The target is a HEPN domain-containing protein from Candidatus Gottesmanbacteria.

Target sequence: MKPHDDIRPTAAHRWIEKAQRHYATAMLNHHHGGYRDTTCYFAHQTVEIGLKGFLVAKDIRFPRVHVLPQLLTLCVRADDDFRQFGDGCVALNRYYIEEKYPLDTPVDHTEQDVEEALKISGEILDFIKKKLSP

Starting minibinder sequence: NEEKKEEVKKLIKLIIKLLKEAIEKFKKNGKSINIIKFLYQYAEAIYKKANKGPSPEELEEVKDLAEDFIDILIGILELAK

Predicted complex (target, then binder):
């Protein structure tokens, strides 16, 4: 395959590809008994990158932020169906904050926490991919 | 340094206002206790760091944390419209 023949992907497609790679990494880490906090962080990153990809696809500017509720608000303005992910984005944002700001971090993630993070992030990524499908 | 302390106090006052509104929205909608616990833990961490007599560098970190938390709370309120 020639790299030039794949040049037709939009900028949004490149963002979604990156989000998918983060999700795949989270799943691989979880499947092989990796650290739970790392898996949850990659789940957050999947959603951050995916939401930004949607905004790129809609030609909507967004601030340089890692705050999922704020990014989701912009997506909701373009497509109200995104409103369903509000609670999930707030929950996932916890893992970004815990990673960046070690504020007496309560790092007692359960197996259920990890499974929920993977479920939420996977659902959001799949939803975005469907919205951007021809 | 006294000027930056005053800025952080203003941010904490804004956090308290927005936090009350966000928690009311979650309680009204019967939302997860874990999210409410996270919001309180975040607010408590900011308050403790602001009141430990922080260095100028630590005070700047508290300011950044407070601003990030304000953005989270605003996002929650906007989604609740």
């Amino acid at each position: 395959m020639k790299p030039h023949d794949d040049i037709r992907p939009t900028a949004a497609h490149r963002w979604i590809e990156k989000a998918q790679r983060h999700y795949a990494t989270a799943m691989l880490n979880h499947h092989h008994g990796g650290y739970r906090d790392t898996t949850c962080y990659f789940a957050h990153q999947t959603v951050e990158i995916g939401l930004k990809g949607f905004l790129v696809a809609k030609d909507i500017r967004f601030p340089r932020v890692h705050v999922l509720p704020q990014l989701l608000t912009l997506c909701v303005r373009a497509d109200d169906d995104f409103r369903q992910f509000g609670d999930g984005c707030v929950a996932l944002n916890r893992y970004y904050i815990e990673e960046k700001y070690p504020l007496d971090t309560p790092v007692d993630h359960t197996e259920q926490d990890v499974e929920e993070a993977l479920k939420i992030s996977g659902e959001i990524l799949d939803f975005i991919k469907k919205k951007l499908s021809p | 340094n006294e000027e930056k302390k005053e800025e952080v106090k203003k941010l904490i006052k804004l956090i308290i206002k927005l936090l009350k509104e966000a928690i009311e929205k979650f309680k009204k909608n019967g939302k997860s206790i874990n999210i409410i616990k996270f919001l309180y833990q975040y607010a408590e961490a900011i308050y403790k760091k602001a009141n430990k007599g922080p260095s100028p560098e630590e005070l700047e970190e508290v300011k950044d944390l407070a601003e990030d938390f304000i953005d989270i709370l605003i996002g929650i309120l906007e989604l609740a419209k």

None of these binders has been made or assayed; all structures and binding outcomes are computed predictions.

## Trial 1: L65Q

Binder residue L65, on helix 3, rests against target Y101. The L65Q substitution leaves predicted affinity essentially unaltered, so the starting design remains the incumbent, the best design so far. Glutamine still meets Y101, suggesting that this contact does not require leucine.

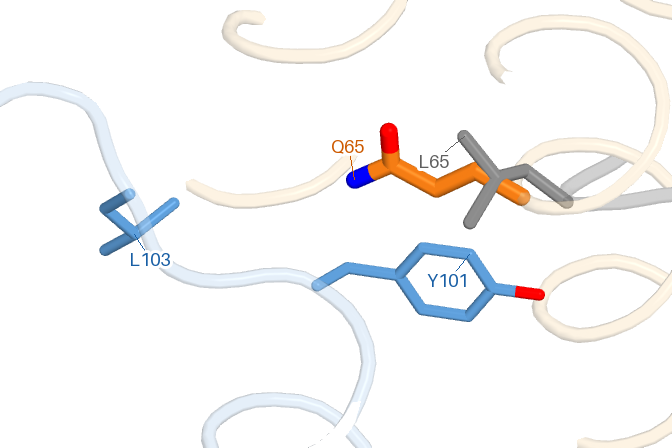
L65Q, with the old side chain in gray, the new one in orange, and target Y101 and L103 in blue. The close-ups each come from a single predicted structure, whose polar contacts are dashed; only those that persist from model to model count as bonds in the text.

## Trial 2: I76V

I76, on binder helix 3, contacts target V90. If it is shortened to valine, predicted binding stays put, and the incumbent stands. Valine still reaches V90, so the missing methyl group appears dispensable. Elsewhere, binder Y42 picks up target E98 and L103.

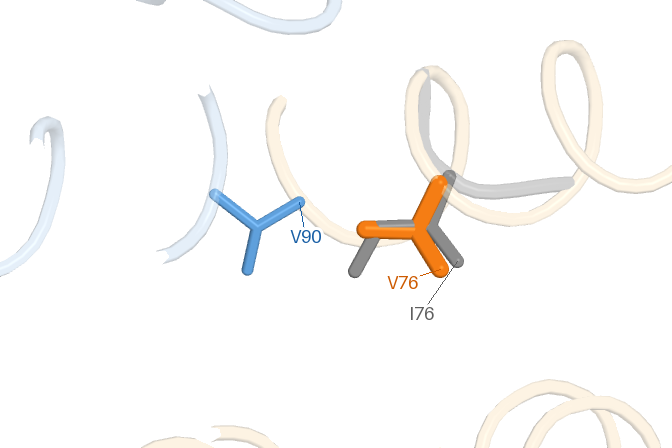
Binder I76V beside target V90.

## Trial 3: E78F

E78, on binder helix 3, lies against target T73 and forms a salt bridge with R77. With E78F, modelled affinity is neither gained nor lost, and glutamate is retained. The ring covers target T73, V76 and R77, and the backbone hydrogen-bonds to R83, while binder I72 loses target I97. The new packing may compensate for the missing salt bridge.

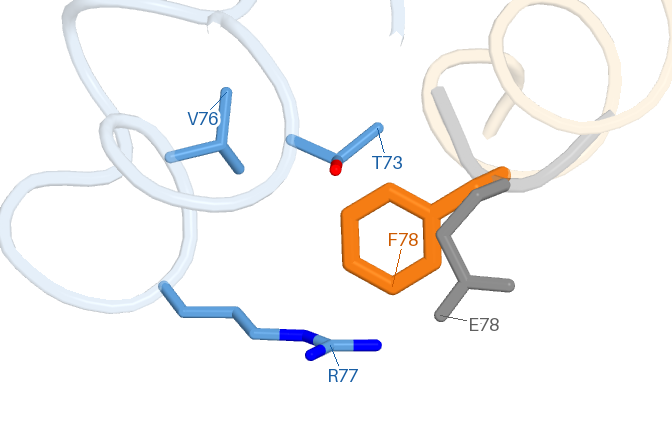
E78F with target T73, V76 and R77.

## Trial 4: Q41P and K81R

Binder Q41, on helix 2, has no stable partner, while the terminal K81 makes a backbone hydrogen bond to target R83. In the Q41P and K81R variant, the predicted interaction is preserved, and neither substitution is adopted. P41 likewise finds no lasting contact, and R81 only grazes R83. Binder I35 gains target A91 and binder Y42 gains target E98 and L103, whereas binder K31 stops packing against target D87. These shifts may cancel.

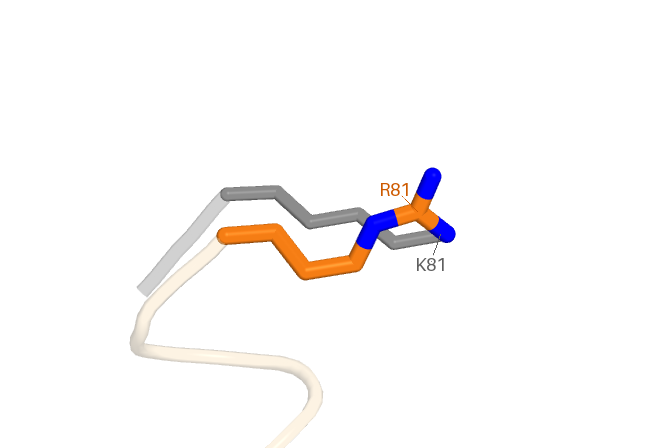
K81R, with no target residue near enough to be drawn.

## Trial 5: L65M and L79Q

On binder helix 3, L65 touches target Y101, while L79 sits against target P69 and L72 and makes a backbone hydrogen bond to R83. For L65M with L79Q, the computed result is parity with the incumbent, which stays. Methionine keeps Y101, glutamine keeps only L72, and binder E78 loses target T73. The contacts do not explain why these losses cost so little.

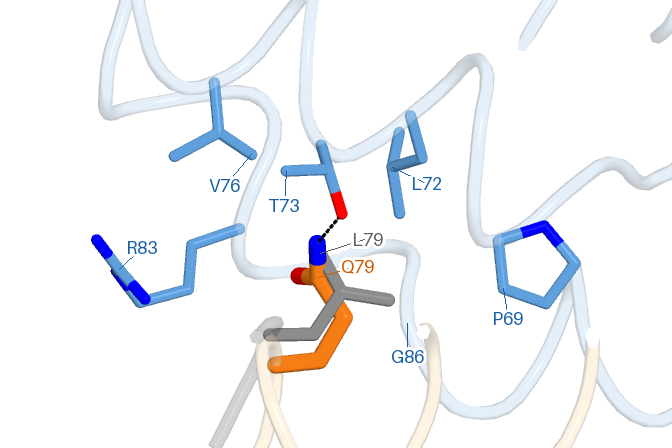
L79Q among target P69, L72, T73, V76, R83 and G86.

## Trial 6: Y42F

Y42, on binder helix 2, leans on target I97. The Y42F substitution does not appreciably alter predicted affinity and is not carried forward. Phenylalanine holds the same contact, suggesting that the hydroxyl contributes little.

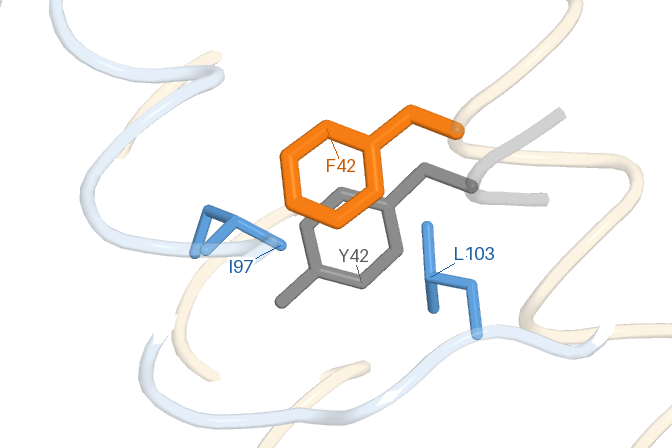
Y42F near target I97 and L103.

## Trial 7: L79D

Binder L79 adjoins target P69 and L72, with its backbone bonded to R83. If it becomes aspartate, predicted binding goes down, and leucine stays. The variant cannot be placed reliably on the target, so its contacts are unknown. A short, charged side chain is plausibly costly to bury beside nonpolar residues.

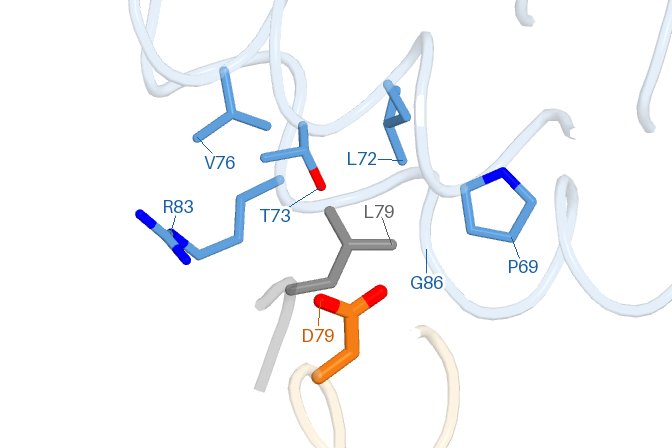
L79D with target P69, L72, T73, V76, R83 and G86.

## Trial 8: K49R

K49, on binder helix 2, has no persistent target contact at this stage. With K49R, expected affinity neither rises nor falls, and lysine is retained. Arginine hydrogen-bonds to the backbone of target P102, but competition from water may leave that bond little net value.

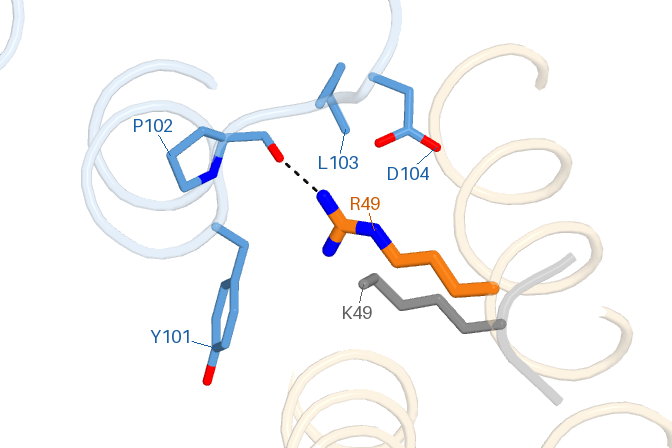
K49R beside target Y101, P102, L103 and D104.

## Trial 9: G75A

G75, within binder helix 3, only brushes target P69, Q70 and T73. In the G75A variant, the predicted interaction is strengthened, and this design becomes the incumbent. The new methyl group settles against P69, although binder I72 loses target I97. Alanine probably fills a small gap, and it also favors a helix more than flexible glycine does.

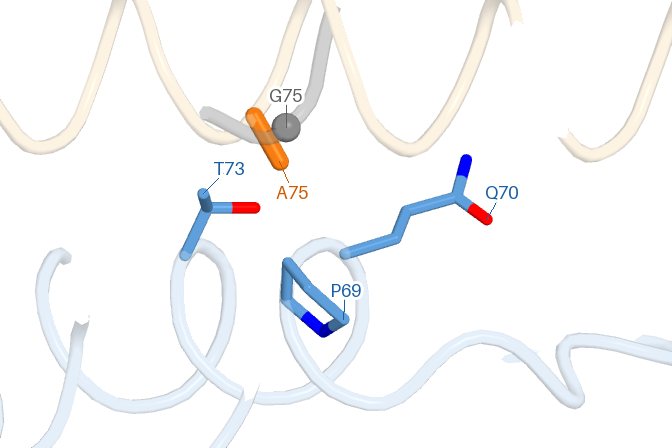
G75A facing target P69, Q70 and T73.

## Trial 10: L65F and I72T

Along binder helix 3, L65 contacts target Y101 and I72 contacts target V67. For L65F with I72T, the result is a large predicted gain over the incumbent, and both substitutions are carried forward with G75A.

F65 spans target I97, Y101 and L103, while T72 trades V67 for a hydrogen bond to target N93. Further hydrogen bonds join the backbone of binder D64 to target Y101 and binder D68 to target Y96, and binder I35 reaches target D87. The broad ring plausibly fills its hydrophobic patch better than leucine, though this trial alone cannot divide the credit.

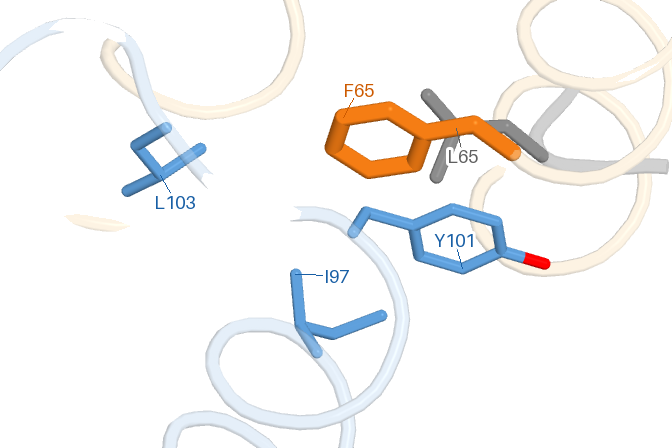
L65F with target I97, Y101 and L103.

## Trial 11: D68Q

D68, on binder helix 3, lies against target V67 and Y101, hydrogen-bonds to Y96 and Y101, and forms a salt bridge with K100. The D68Q substitution sharply decreases predicted affinity and is discarded. Glutamine only skims V67, Y96 and Y101. Binder K49 and D64 lose their hydrogen bonds to target P102 and Y101, and binder F65 loses target L103, although binder L79 regains target P69. The compact carboxylate seems to anchor a network that a longer, neutral amide cannot sustain.

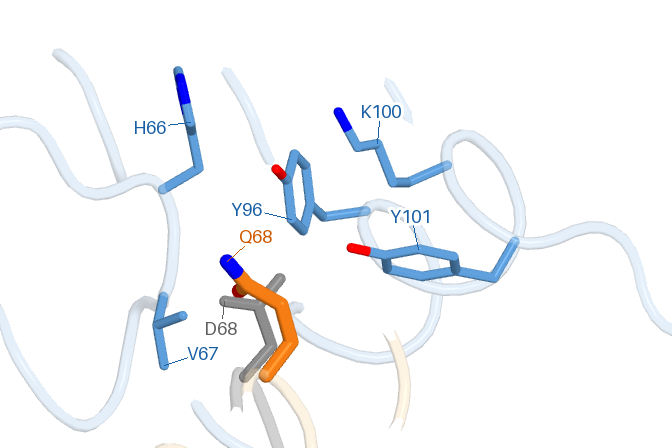
D68Q among target H66, V67, Y96, K100 and Y101.

## Trial 12: T72V

Binder T72 hydrogen-bonds to target N93. If it is replaced by valine, similar in shape but nonpolar, modelled binding holds level, and threonine stays. Valine exchanges the bond for contact with target V67. The hydroxyl thus appears optional, which points toward F65 as the main source of the gain in trial 10.

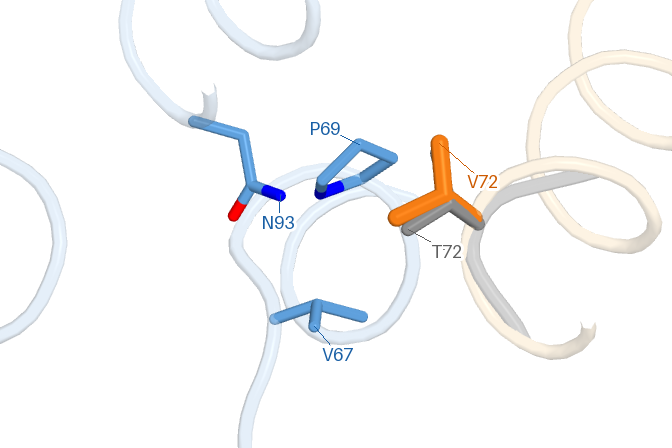
Binder T72V near target V67, P69 and N93.

## Trial 13: F65Q

Binder F65 covers target I97, Y101 and L103. As a result of F65Q, much predicted affinity is lost, and the incumbent stands. Glutamine retains only Y101. Binder K49 and D64 lose their hydrogen bonds and binder D68 leaves target V67, while binder K31 and L79 gain target D87 and P69, respectively. Since glutamine matches leucine in trial 1, the ring's wider coverage is probably what distinguishes phenylalanine from both.

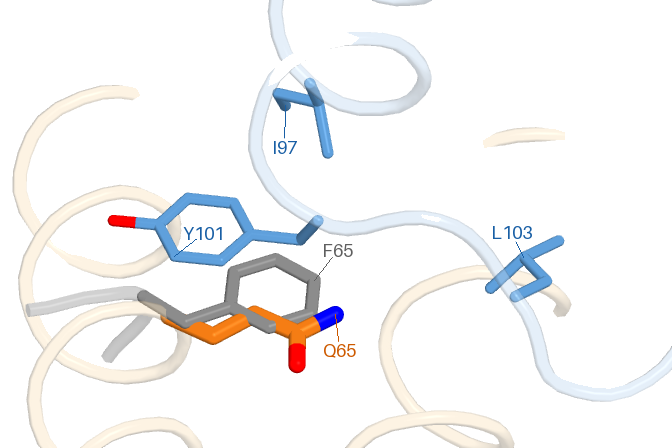
F65Q with target I97, Y101 and L103.

## Trial 14: K49W and I76L

In the incumbent, binder K49 hydrogen-bonds to the backbone of target P102, and binder I76 meets target V90. In the K49W and I76L variant, the predicted interaction is greatly weakened, and neither substitution is kept. No dependable binding arrangement emerges. Tryptophan's bulk or leucine's different branching could be responsible, but their effects cannot be separated.

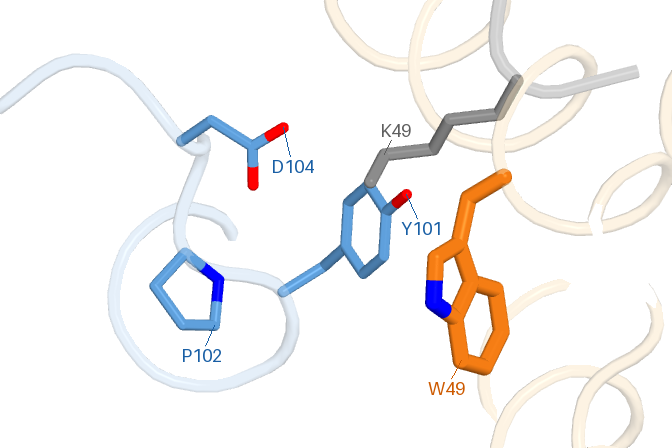
K49W beside target Y101, P102 and D104.

## Trial 15: L79Y

Binder L79 now rests on target L72 and T73, keeping its backbone bond to R83. For L79Y, the computed result is a large loss relative to the incumbent, so leucine remains. Tyrosine contacts target L72 and G86 and hydrogen-bonds to the G86 backbone. Far away, binder K49 and D64 lose their hold on target P102 and Y101, suggesting that accommodating the ring shifts the whole binder.

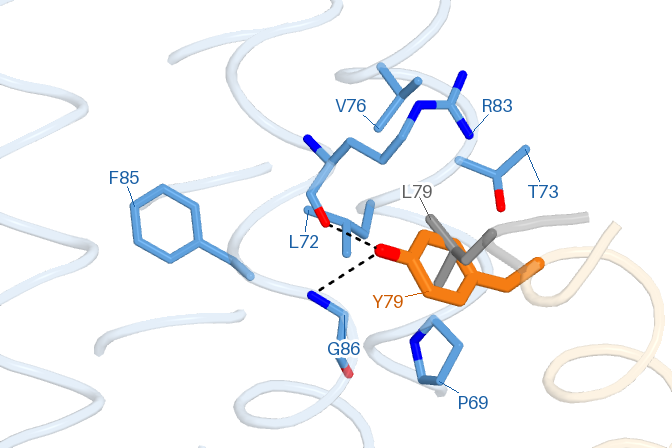
L79Y among target residues including L72, T73, R83 and G86.

## Trial 16: E78D

Binder E78 touches target T73, pairs with R77 and bonds through its backbone to R83. The E78D substitution greatly decreases predicted affinity and is rejected. Aspartate loses the salt bridge and scarcely reaches T73 and R83, while binder F65 loses target L103. Given the tolerance for phenylalanine in trial 3, albeit in an earlier incumbent, reach seems to matter more here than charge.

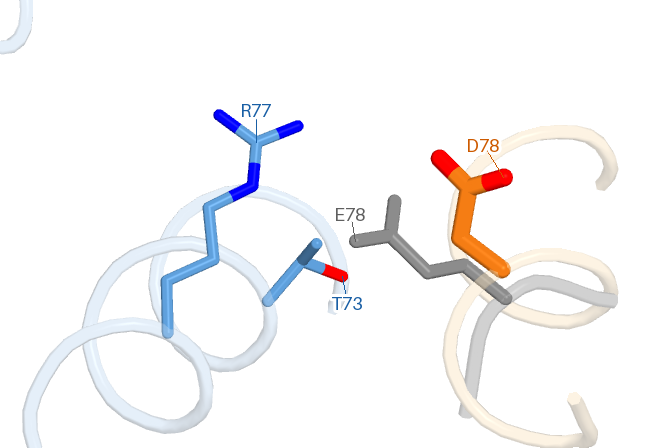
E78D with target T73 and R77.

## Trial 17: F65I and L79R

Binder F65 lies across target I97, Y101 and L103, while binder L79 engages target L72, T73 and R83. If F65I and L79R are made together, predicted binding falls steeply, and the incumbent is unchanged. The modelled complex is too uncertain to yield contacts. Losing the ring at 65 and adding bulk or charge at 79 both fit earlier losses, but neither is isolated here.

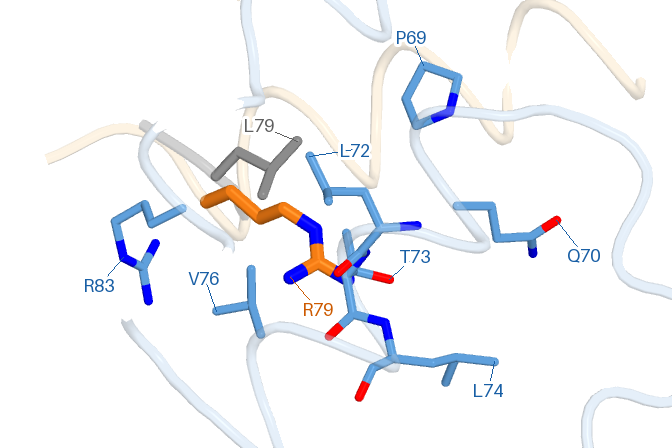
L79R, overlaid on the earlier design's pose, with target residues including P69, L72, T73 and R83.

## Trial 18: A45Q

A45, on binder helix 2, makes only glancing contact with target L103. As a result of A45Q, predicted affinity is gained, and the variant becomes the incumbent. Glutamine lies along target L103 and D104 and hydrogen-bonds to the D104 backbone. Its length and amide apparently engage a stretch of loop that alanine can hardly reach.

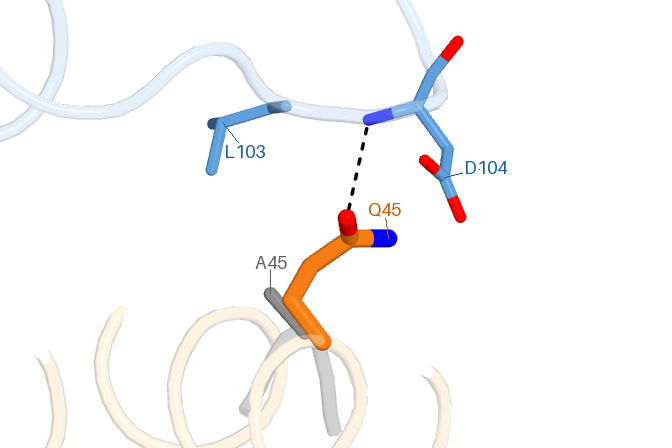
A45Q beside target L103 and D104.

## What the target asks of a binder

The best design carries A45Q, L65F, I72T and G75A. It is predicted to bind far better than the starting design, with a confidently modelled interface.

Final sequence: NEEKKEEVKKLIKLIIKLLKEAIEKFKKNGKSINIIKFLYQYAEQIYKKANKGPSPEELEEVKDFAEDFIDTLIAILELAK

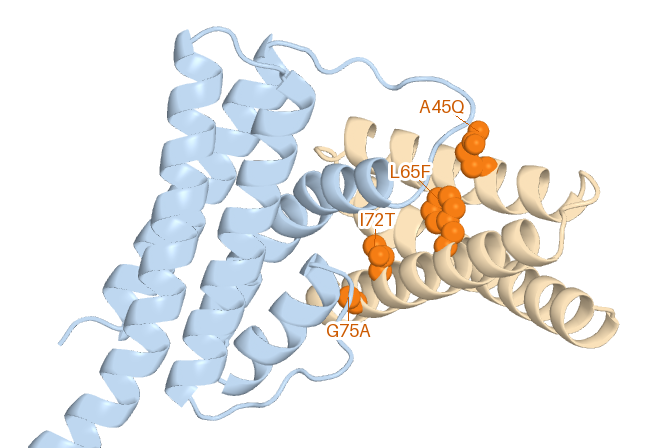
The final complex, with the target in pale blue, the binder in pale orange, and side chains that differ from the start as orange spheres.

The predictions favor a close fit around the target loop from Y101 to D104. An aromatic ring at binder position 65 covers target I97, Y101 and L103, and aspartate at 68 links target Y96, K100 and Y101. Glutamine at 45 reaches the loop backbone, while binder K48 and K49 form salt bridges with target D104.

Against the target helices, the predictions favor alanine over glycine at binder position 75, and accept threonine or valine at 72 and isoleucine or valine at 76. Position 78 appears to need enough length to reach target T73 and R77, and position 79 suits a medium-sized, uncharged residue such as leucine.

They disfavor replacing binder F65 or D68 with glutamine, shortening E78, and placing aspartate or tyrosine at 79, as well as the pairs K49W with I76L and F65I with L79R. A new hydrogen bond does not by itself ensure a predicted gain; the designs that advance also add packing while keeping their hold on the target loop.